The target is the DNA-binding response OmpR family regulator from Bacilli, possibly a single domain of it, and the binder is a nanobody, numbered here sequentially along the chain.

Target sequence: MLKRGEHFIELTNKEFELLSVFMKNINRVLTREVLLDQVWGYDSVVETNVVDVYVRHLRNKLNAEDKEQYIQTVRGAGYVMRE

Starting nanobody sequence: QVQLQESGGGLVAAGGSLRLSCAASGNTSSISAMGWYRQAPGKERELVASIDNGGSTDYADSVKGRFTISRDNAKNTVYLAMASLKPEDTAVYYCAAYTILRLRPGSGVSAYRSYWGQGTQVTVSS

Here is the predicted structure of the unmutated complex.
């Protein structure tokens, strides 16, 4: 089942989808509009600030001490996941 | 976005056999492992058998030697062959699937999502 000795973090659907988009785009800055399109869909009625809410939720689940360990904010541009 | 549909449950006499199926649909390429759980009335849900993408299996002690899990990758379907059934095997059987993302190679940290079917009843009469 899940591998021994690993730390497993259960995510909701949207958190998992958001993380998946970041992991497909390692080292590429993703705008809020791109993230909204990829996770919520092209014609979504959801505002881009929902991206910020879910990034915050995801950060909290992934790293309790350093919120930007996996996903970093690039001011004025969006978010990026670094290797 | 994975949907699971169980089938093959029913009533069977003790000592009999059944084969459960669980068909996965949706984003099935993302599935890392699948398995069967069961829940008898008044009891907690317990793992029965699991199989990962590499074919590694795990079984509850109570079903070893009697149950076999297998996977048909072409059909995205997992099977549970149940033999030598006992009244204590009576339960609702649930299919489960897991999607897993490894955050960093070698870090030991993974994120996951679980999906569950609606369950299929297995009743073993004495």
């Amino acid at each position: 089942m899940l591998k021994r000795g690993e730390h497993f973090i259960e995510l909701t659907n949207k958190e998992f989808e958001l993380l998946s988009v970041f992991m497909k785009n390692i080292n590429r800055v993703l705008t809020r509009e791109v993230l909204l399109d990829q996770v919520w869909g092209y014609d979504s009625v959801v505002e881009t600030n929902v991206v910020d809410v879910y990034v915050r939720h995801l950060r909290n689940k992934l790293n309790a001490e350093d919120k930007e360990q996996y996903i970093q904010t690039v001011r004025g541009a969006g978010y990026v996941m670094r290797e | 976005q994975v949907q699971l549909q169980e089938s093959g449950g029913g009533l069977v006499a003790a000592g009999g056999s059944l084969r459960l199926s669980c068909a996965a649909s949706g984003n099935t390429s993302s599935i890392s492992a699948m398995g069967w759980y069961r829940q008898a009335p008044g009891k907690e849900r317990e793992l029965v058998a699991s199989i990962d993408n590499g074919g590694s299996t795990d079984y509850a002690d109570s079903v070893k030697g009697r149950f076999t899990i297998s996977r048909d990758n072409a059909k995205n379907t997992v099977y549970l062959a149940m033999a030598s059934l006992k009244p204590e095997d009576t339960a609702v059987y649930y299919c489960a699937a897991y999607t897993i993302l490894r955050l960093r190679p070698g870090s030991g940290v993974s994120a996951y999502r679980s999906y569950w079917g609606q369950g299929t009843q297995v009743t073993v009469s004495s």

Every structure and every effect reported here is computed, not measured: each effect rests on how a structure prediction model scores the interface.

The first mutation is Y98F, in CDR3 of the starting nanobody, which serves as the first template. Y98 only grazes target residue M1. With Y98F in place, predicted binding stays level. F98 settles more firmly against M1, and binder residue A33 now touches M1 too, while I100 gives up its contact with target L2. The two side chains differ only by a hydroxyl, so the change probably matters little beside a greasy methionine. The template is unchanged.

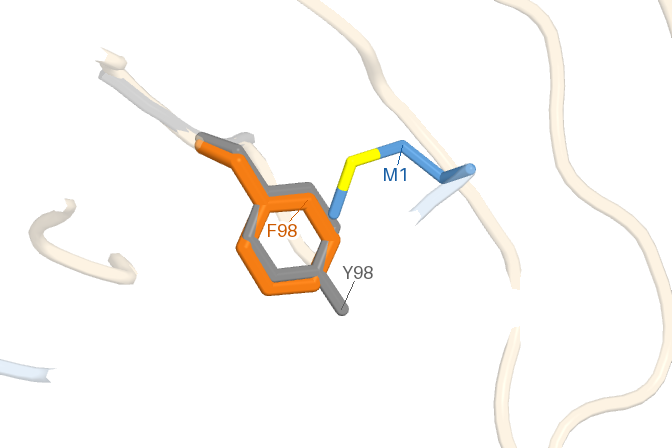
Close-up of Y98F, with the old side chain in gray, the new one in orange and target residue M1 in blue. In every panel, a dashed line is a polar contact in that particular model; the text counts only contacts that most of the models share.

L101F is also in CDR3. In the template, L101 sits among target residues F16, L19, S20 and M23, a largely hydrophobic patch on the target's helices. So here's the deal with the L101F mutant: it is predicted to bind the target far worse. The model no longer places the complex with confidence, so no new contacts can be read. Phenylalanine is also hydrophobic, which suggests that the difficulty is its larger, flat ring rather than its polarity. L101 stays.

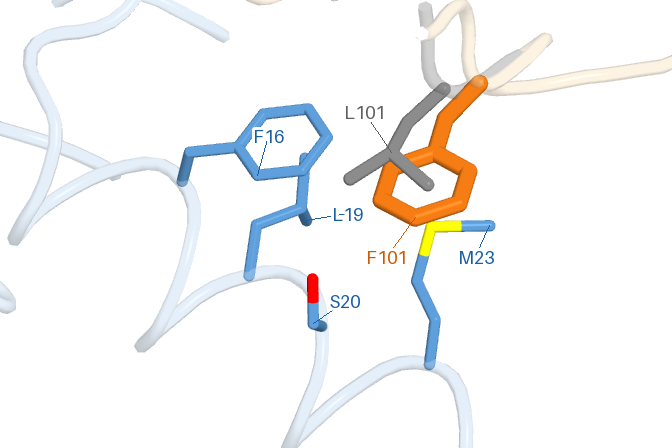
Close-up of L101F with target residues F16, L19, S20 and M23.

In I100L, the mutation exchanges one branched aliphatic side chain for another. I100 lies in CDR3 against target residues L2 and F8. Predicted binding verdict, I100L in the binder: steady. L100 keeps F8 but loses L2, while A33 picks up M1. Leucine matches isoleucine in size and greasiness, which likely explains the small effect. The template carries on with I100.

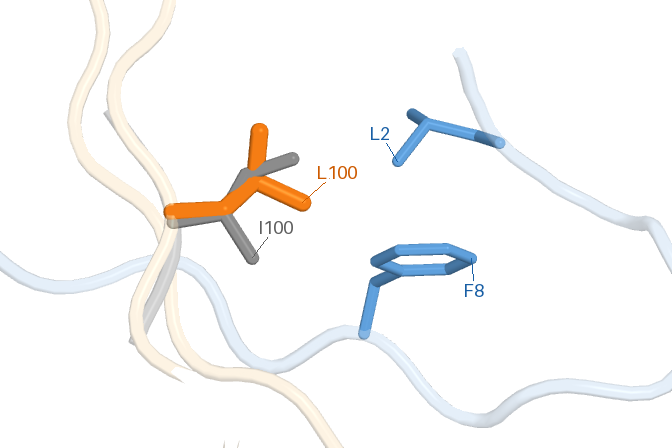
Close-up of I100L with target residues L2 and F8.

L103R replaces a CDR3 leucine that contacts target residues L19, L62 and Y70. If L103R is introduced into the binder, binding to the target is expected to weaken severely. Confidence in the pose is lost, and with it any reliable view of what R103 touches. A plausible reason is that a long, charged side chain is a poor replacement for a leucine in such a hydrophobic setting. The template retains L103.

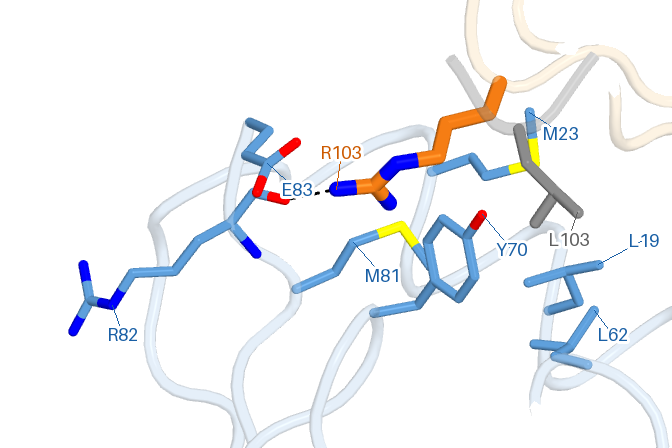
Close-up of L103R with target residues L19, M23, L62, Y70, M81, R82 and E83.

The next mutant, R102N, changes a CDR3 arginine that forms a salt bridge with target residue E6. Status of R102N: predicted affinity is retained from the template. N102 is too short and uncharged to replace the salt bridge, and makes only a marginal contact with target M23. The lack of a penalty suggests that the R102–E6 pairing contributes little here. R102 nevertheless remains in the template.

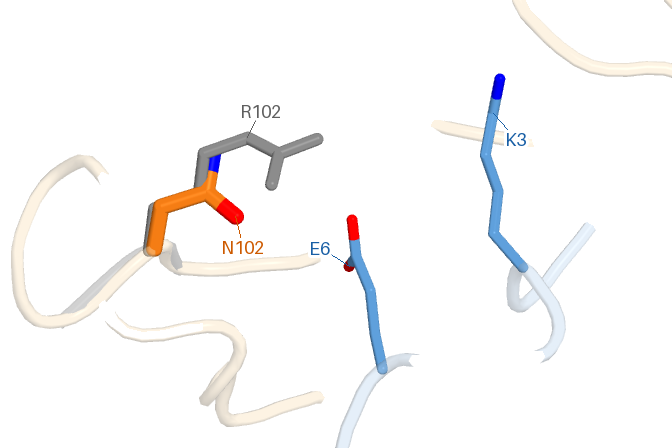
Close-up of R102N with target residues K3 and E6.

I100T returns to the CDR3 position facing target L2 and F8, this time with a smaller, more polar side chain. Applied to the template, I100T is predicted to be binding-neutral. T100 loses L2 and has only slight contact with F8 and F16. Together with I100L, this suggests that the position tolerates some loss of hydrophobic contact. The template does not change.

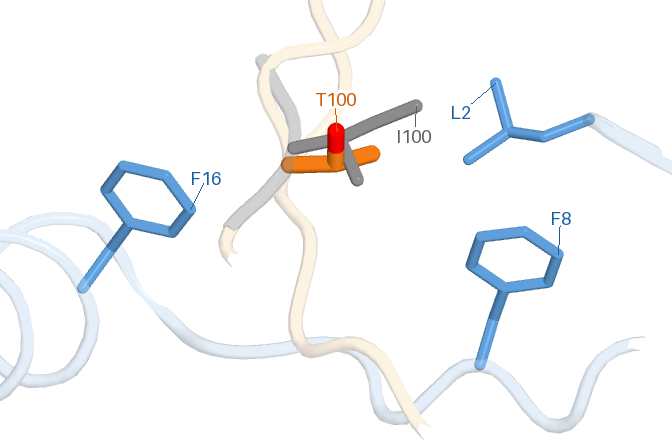
Close-up of I100T with target residues L2, F8 and F16.

I100R puts a long, positively charged side chain at the same position, again replacing the isoleucine that touches target L2 and F8. With I100R in place, predicted binding falls. R100 gains a salt bridge with target E6 and keeps F8, but L2 is lost, and elsewhere binder residue S114 drops its hydrogen bond to target E10. Since leucine and threonine are both tolerated here, the charge is the likelier problem, and the new salt bridge does not make up for it. I100 is kept.

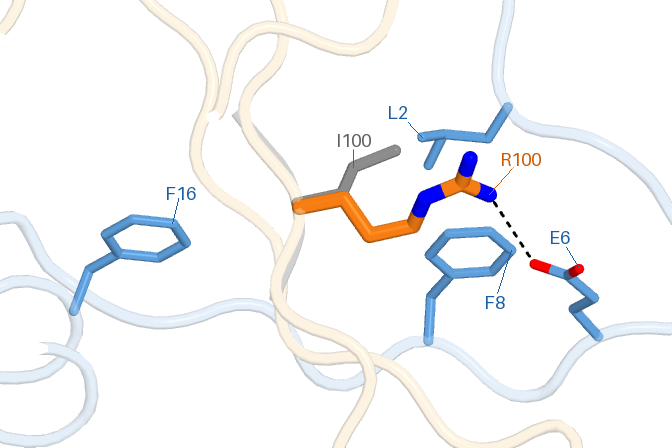
Close-up of I100R with target residues L2, E6, F8 and F16.

T99N changes a neighboring CDR3 residue, a threonine that rests on target F16. So here's the deal with the T99N mutant: it is predicted to bind the target better. N99 still rests on F16, and I100 actually loses its contact with F8, so the listed contacts do not explain the gain. T99N is carried forward, and the template now has N99.

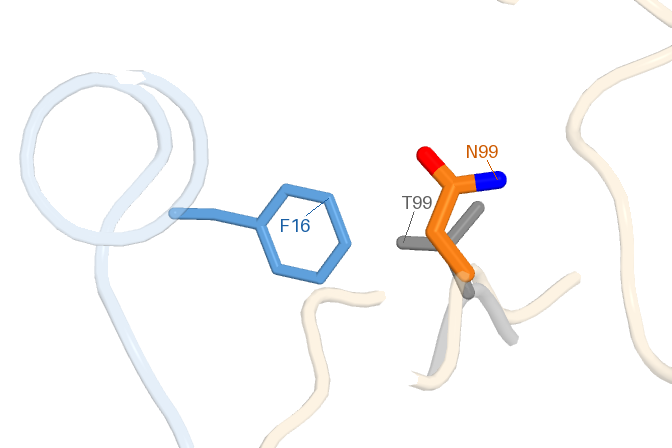
Close-up of T99N with target residue F16.

D58Y moves to CDR2, where D58 has no steady contact with the target in the current template. Predicted binding verdict, D58Y in the binder: worsened. Y58 makes no steady contact either, so the interface offers no direct explanation. Losing a negative charge may play a part, but this mutant alone cannot show it. D58 stays in the template.

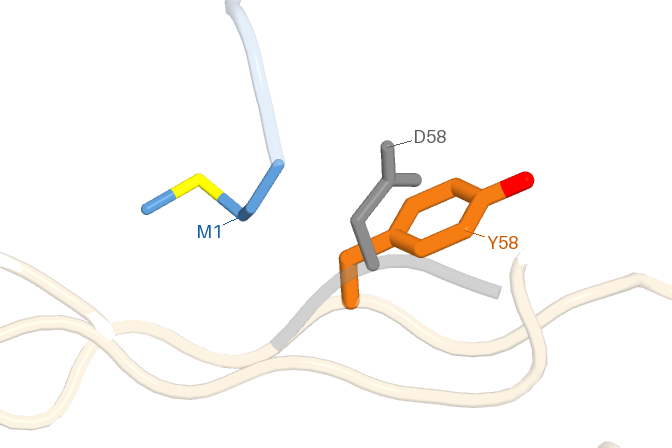
Close-up of D58Y with target residue M1.

R113Y affects the CDR3 arginine that, in this template, packs against target residues N13 and F16 and forms a salt bridge with target E17. If R113Y is introduced into the binder, binding to the target is predicted to weaken. Y113 still covers N13 and F16 and adds T12, and I100 regains F8, yet the salt bridge is gone. Binder K64 also comes near target R4, a pairing of like charges. The likeliest reason is that tyrosine's added contact does not replace the arginine's charge opposite E17. The template keeps R113.

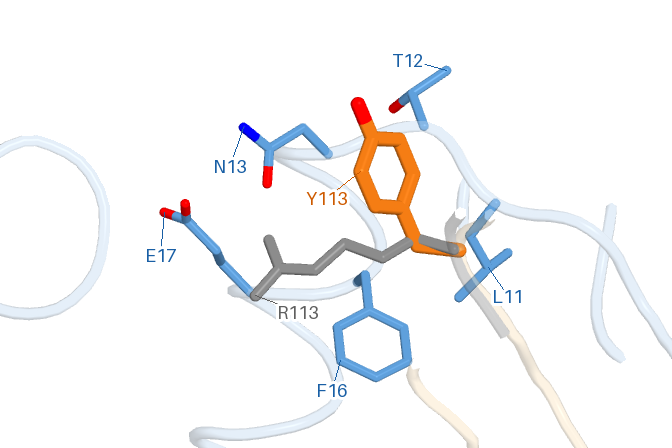
Close-up of R113Y with target residues L11, T12, N13, F16 and E17.

Y98V revisits the edge of CDR3, where Y98 now packs against target M1 and L2. Status of Y98V: predicted affinity is retained from the template. The smaller V98 holds on to M1 but not L2. Around it, S50 gains M1 and I100 gains F8, while L103 loses L62. Like phenylalanine before it, valine is hydrophobic, which seems to be enough beside M1. The template continues with Y98.

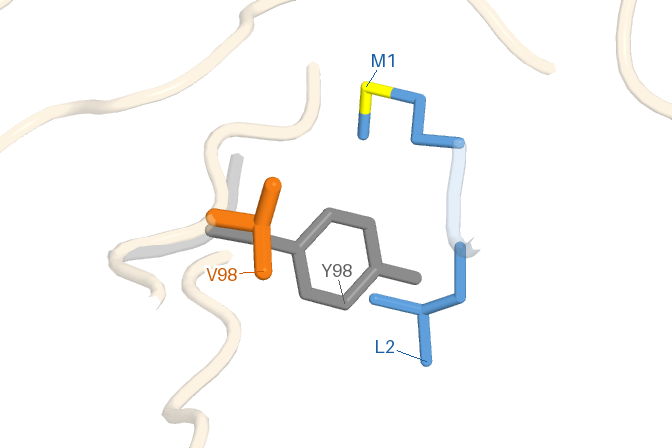
Close-up of Y98V with target residues M1 and L2.

D52L replaces a CDR2 aspartate that has no steady contact with the target. Applied to the template, D52L is predicted to be binding-neutral. L52 only brushes target K3. Other changes appear nearby: the S50 side chain hydrogen-bonds to the backbone of target L2, D58 forms a salt bridge with target R4, and K64 comes close to that same arginine. These changes bring no overall predicted benefit, and the template keeps D52.

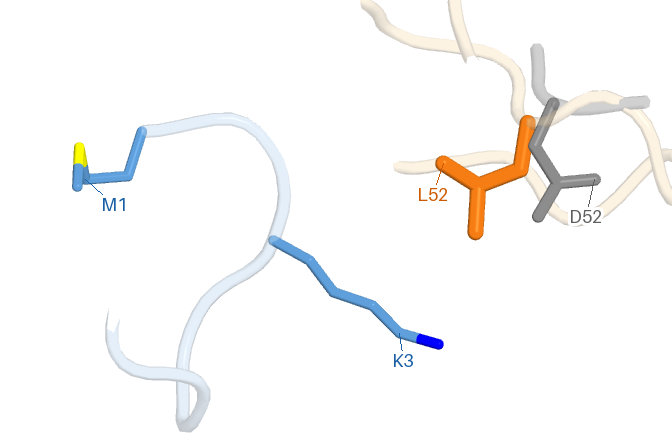
Close-up of D52L with target residues M1 and K3.

G108Y alters a CDR3 glycine whose backbone hydrogen-bonds to the backbone of target H7. With G108Y in place, predicted binding falls dramatically. The model gives no trustworthy pose for the mutant, so the fate of that hydrogen bond is unknown. Glycine has no side chain, and a bulky tyrosine may simply not fit where the two backbones meet. G108 remains.

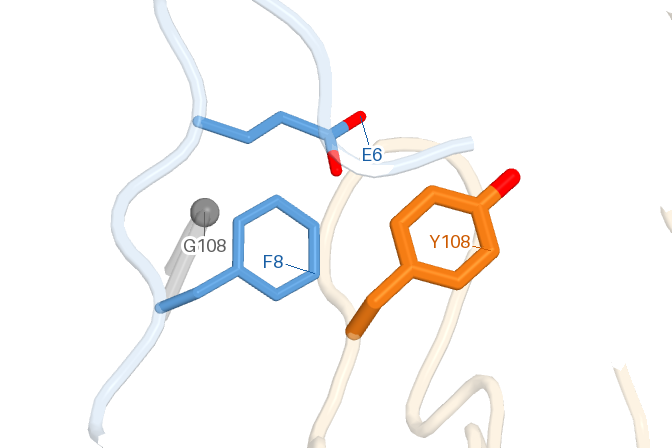
Close-up of G108Y, laid onto the earlier design's pose, with target residues E6 and F8.

S32D is in CDR1, at a serine that has no steady contact with the target. So here's the deal with the S32D mutant: it is predicted to bind the target better. D32 makes no steady contact either. The one listed gain is elsewhere, where I100 packs against target F8 again, and that contact has come and gone in other mutants without tracking the outcome. The cause therefore stays open. S32D is carried forward, so the template now combines D32 and N99.

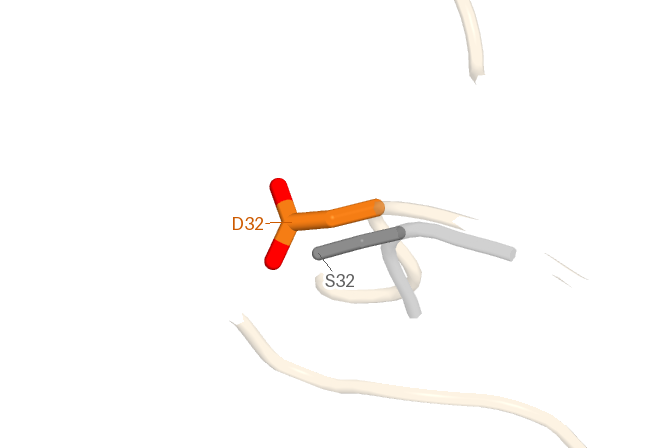
Close-up of S32D, with no target residue close enough to be drawn.

N99T puts the original threonine back at position 99, now alongside D32. N99 packs against target F16. Predicted binding verdict, N99T in the binder: worsened. T99 also packs against F16, though I100 loses its contact with target L2. The direction agrees with the earlier T99N result, so the preference for asparagine holds in both backgrounds, even though the F16 contact does not account for it. N99 stays.

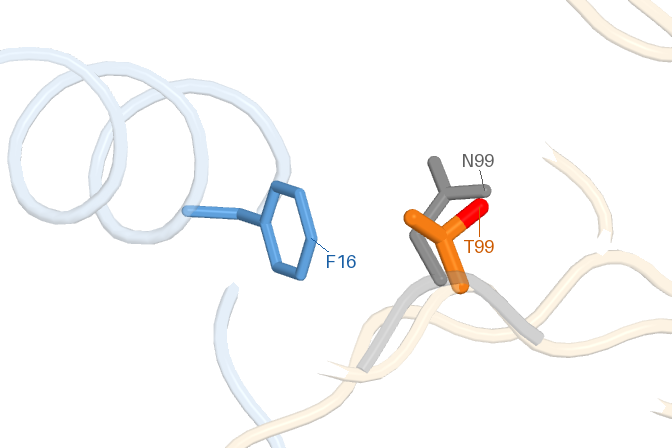
Close-up of N99T with target residue F16.

D58Y is now made in the newer template, where D58 in CDR2 has a clear role: its side chain hydrogen-bonds to the backbone of target R4 and forms a salt bridge with the same residue. If D58Y is introduced into the binder, binding to the target is predicted to stay about the same. Y58 has no steady contact, and binder Y112 also loses target L2. Losing these contacts without a predicted penalty is puzzling, as the same mutation looked harmful in the previous template, where D58 had no steady contact. The template keeps D58.

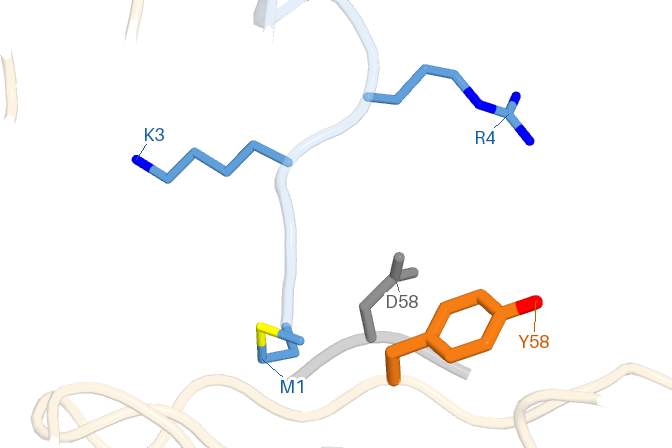
Close-up of D58Y in the newer template with target residues M1, K3 and R4.

R113P returns to the CDR3 arginine, which here hydrogen-bonds to target N13, packs on F16 and forms a salt bridge with E17. Status of R113P: predicted affinity is greatly diminished versus the template. No confident pose remains to show new contacts. Proline has no charge to offer E17, in keeping with the R113Y result, and its rigid ring may also disturb the loop. R113 is retained.

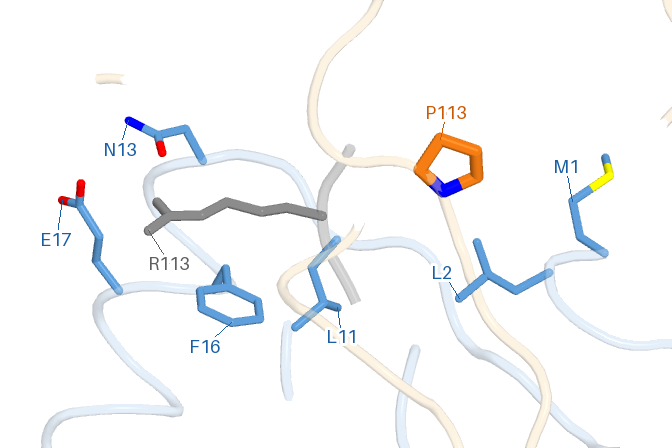
Close-up of R113P, laid onto the earlier design's pose, with target residues M1, L2, L11, N13, F16 and E17.

The overall best design is therefore S32D+T99N, predicted to bind far better than the starting nanobody. Each mutation improves the prediction when added in turn.

Final nanobody sequence: QVQLQESGGGLVAAGGSLRLSCAASGNTSSIDAMGWYRQAPGKERELVASIDNGGSTDYADSVKGRFTISRDNAKNTVYLAMASLKPEDTAVYYCAAYNILRLRPGSGVSAYRSYWGQGTQVTVSS

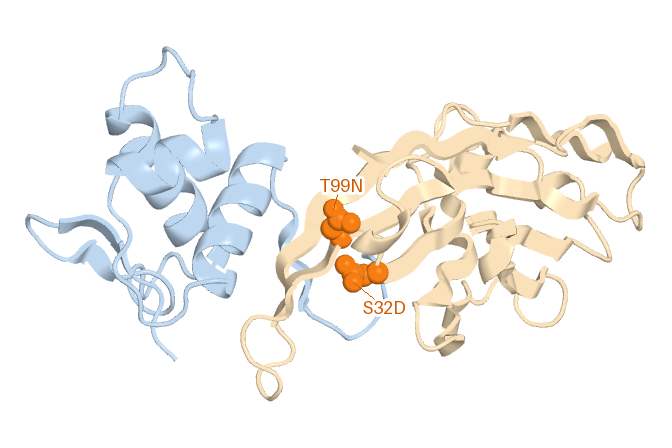
The whole final complex, with the target in pale blue, the binder in pale orange and the side chains that differ from the start as orange spheres.

The predictions favor a binder that meets this target mainly through CDR3. Its hydrophobic anchor is formed by L101, against target F16, L19, S20 and M23, and L103, against L19 and Y70. Leucine is favored at both: phenylalanine at 101 and arginine at 103 are each predicted to be very costly. Position 113 favors arginine, which can pair with target E17, over tyrosine and especially proline. Position 108 favors glycine over tyrosine, beside a stretch where the backbones of binder residues G108, S110 and Y112 hydrogen-bond to the backbones of target H7, I9 and L11.

Other positions are more forgiving. Position 100 accepts isoleucine, leucine or threonine next to target L2 and F8, but arginine is best avoided. Position 98 accepts tyrosine, phenylalanine or valine near M1, and R102 can become asparagine despite losing its salt bridge with E6. In CDR2, D52 can become leucine, while the evidence on D58 is mixed, so keeping the aspartate is the cautious choice. Asparagine at 99 and aspartate at 32 are both favored for reasons the contacts do not reveal, a reminder that a useful mutation need not add a visible contact.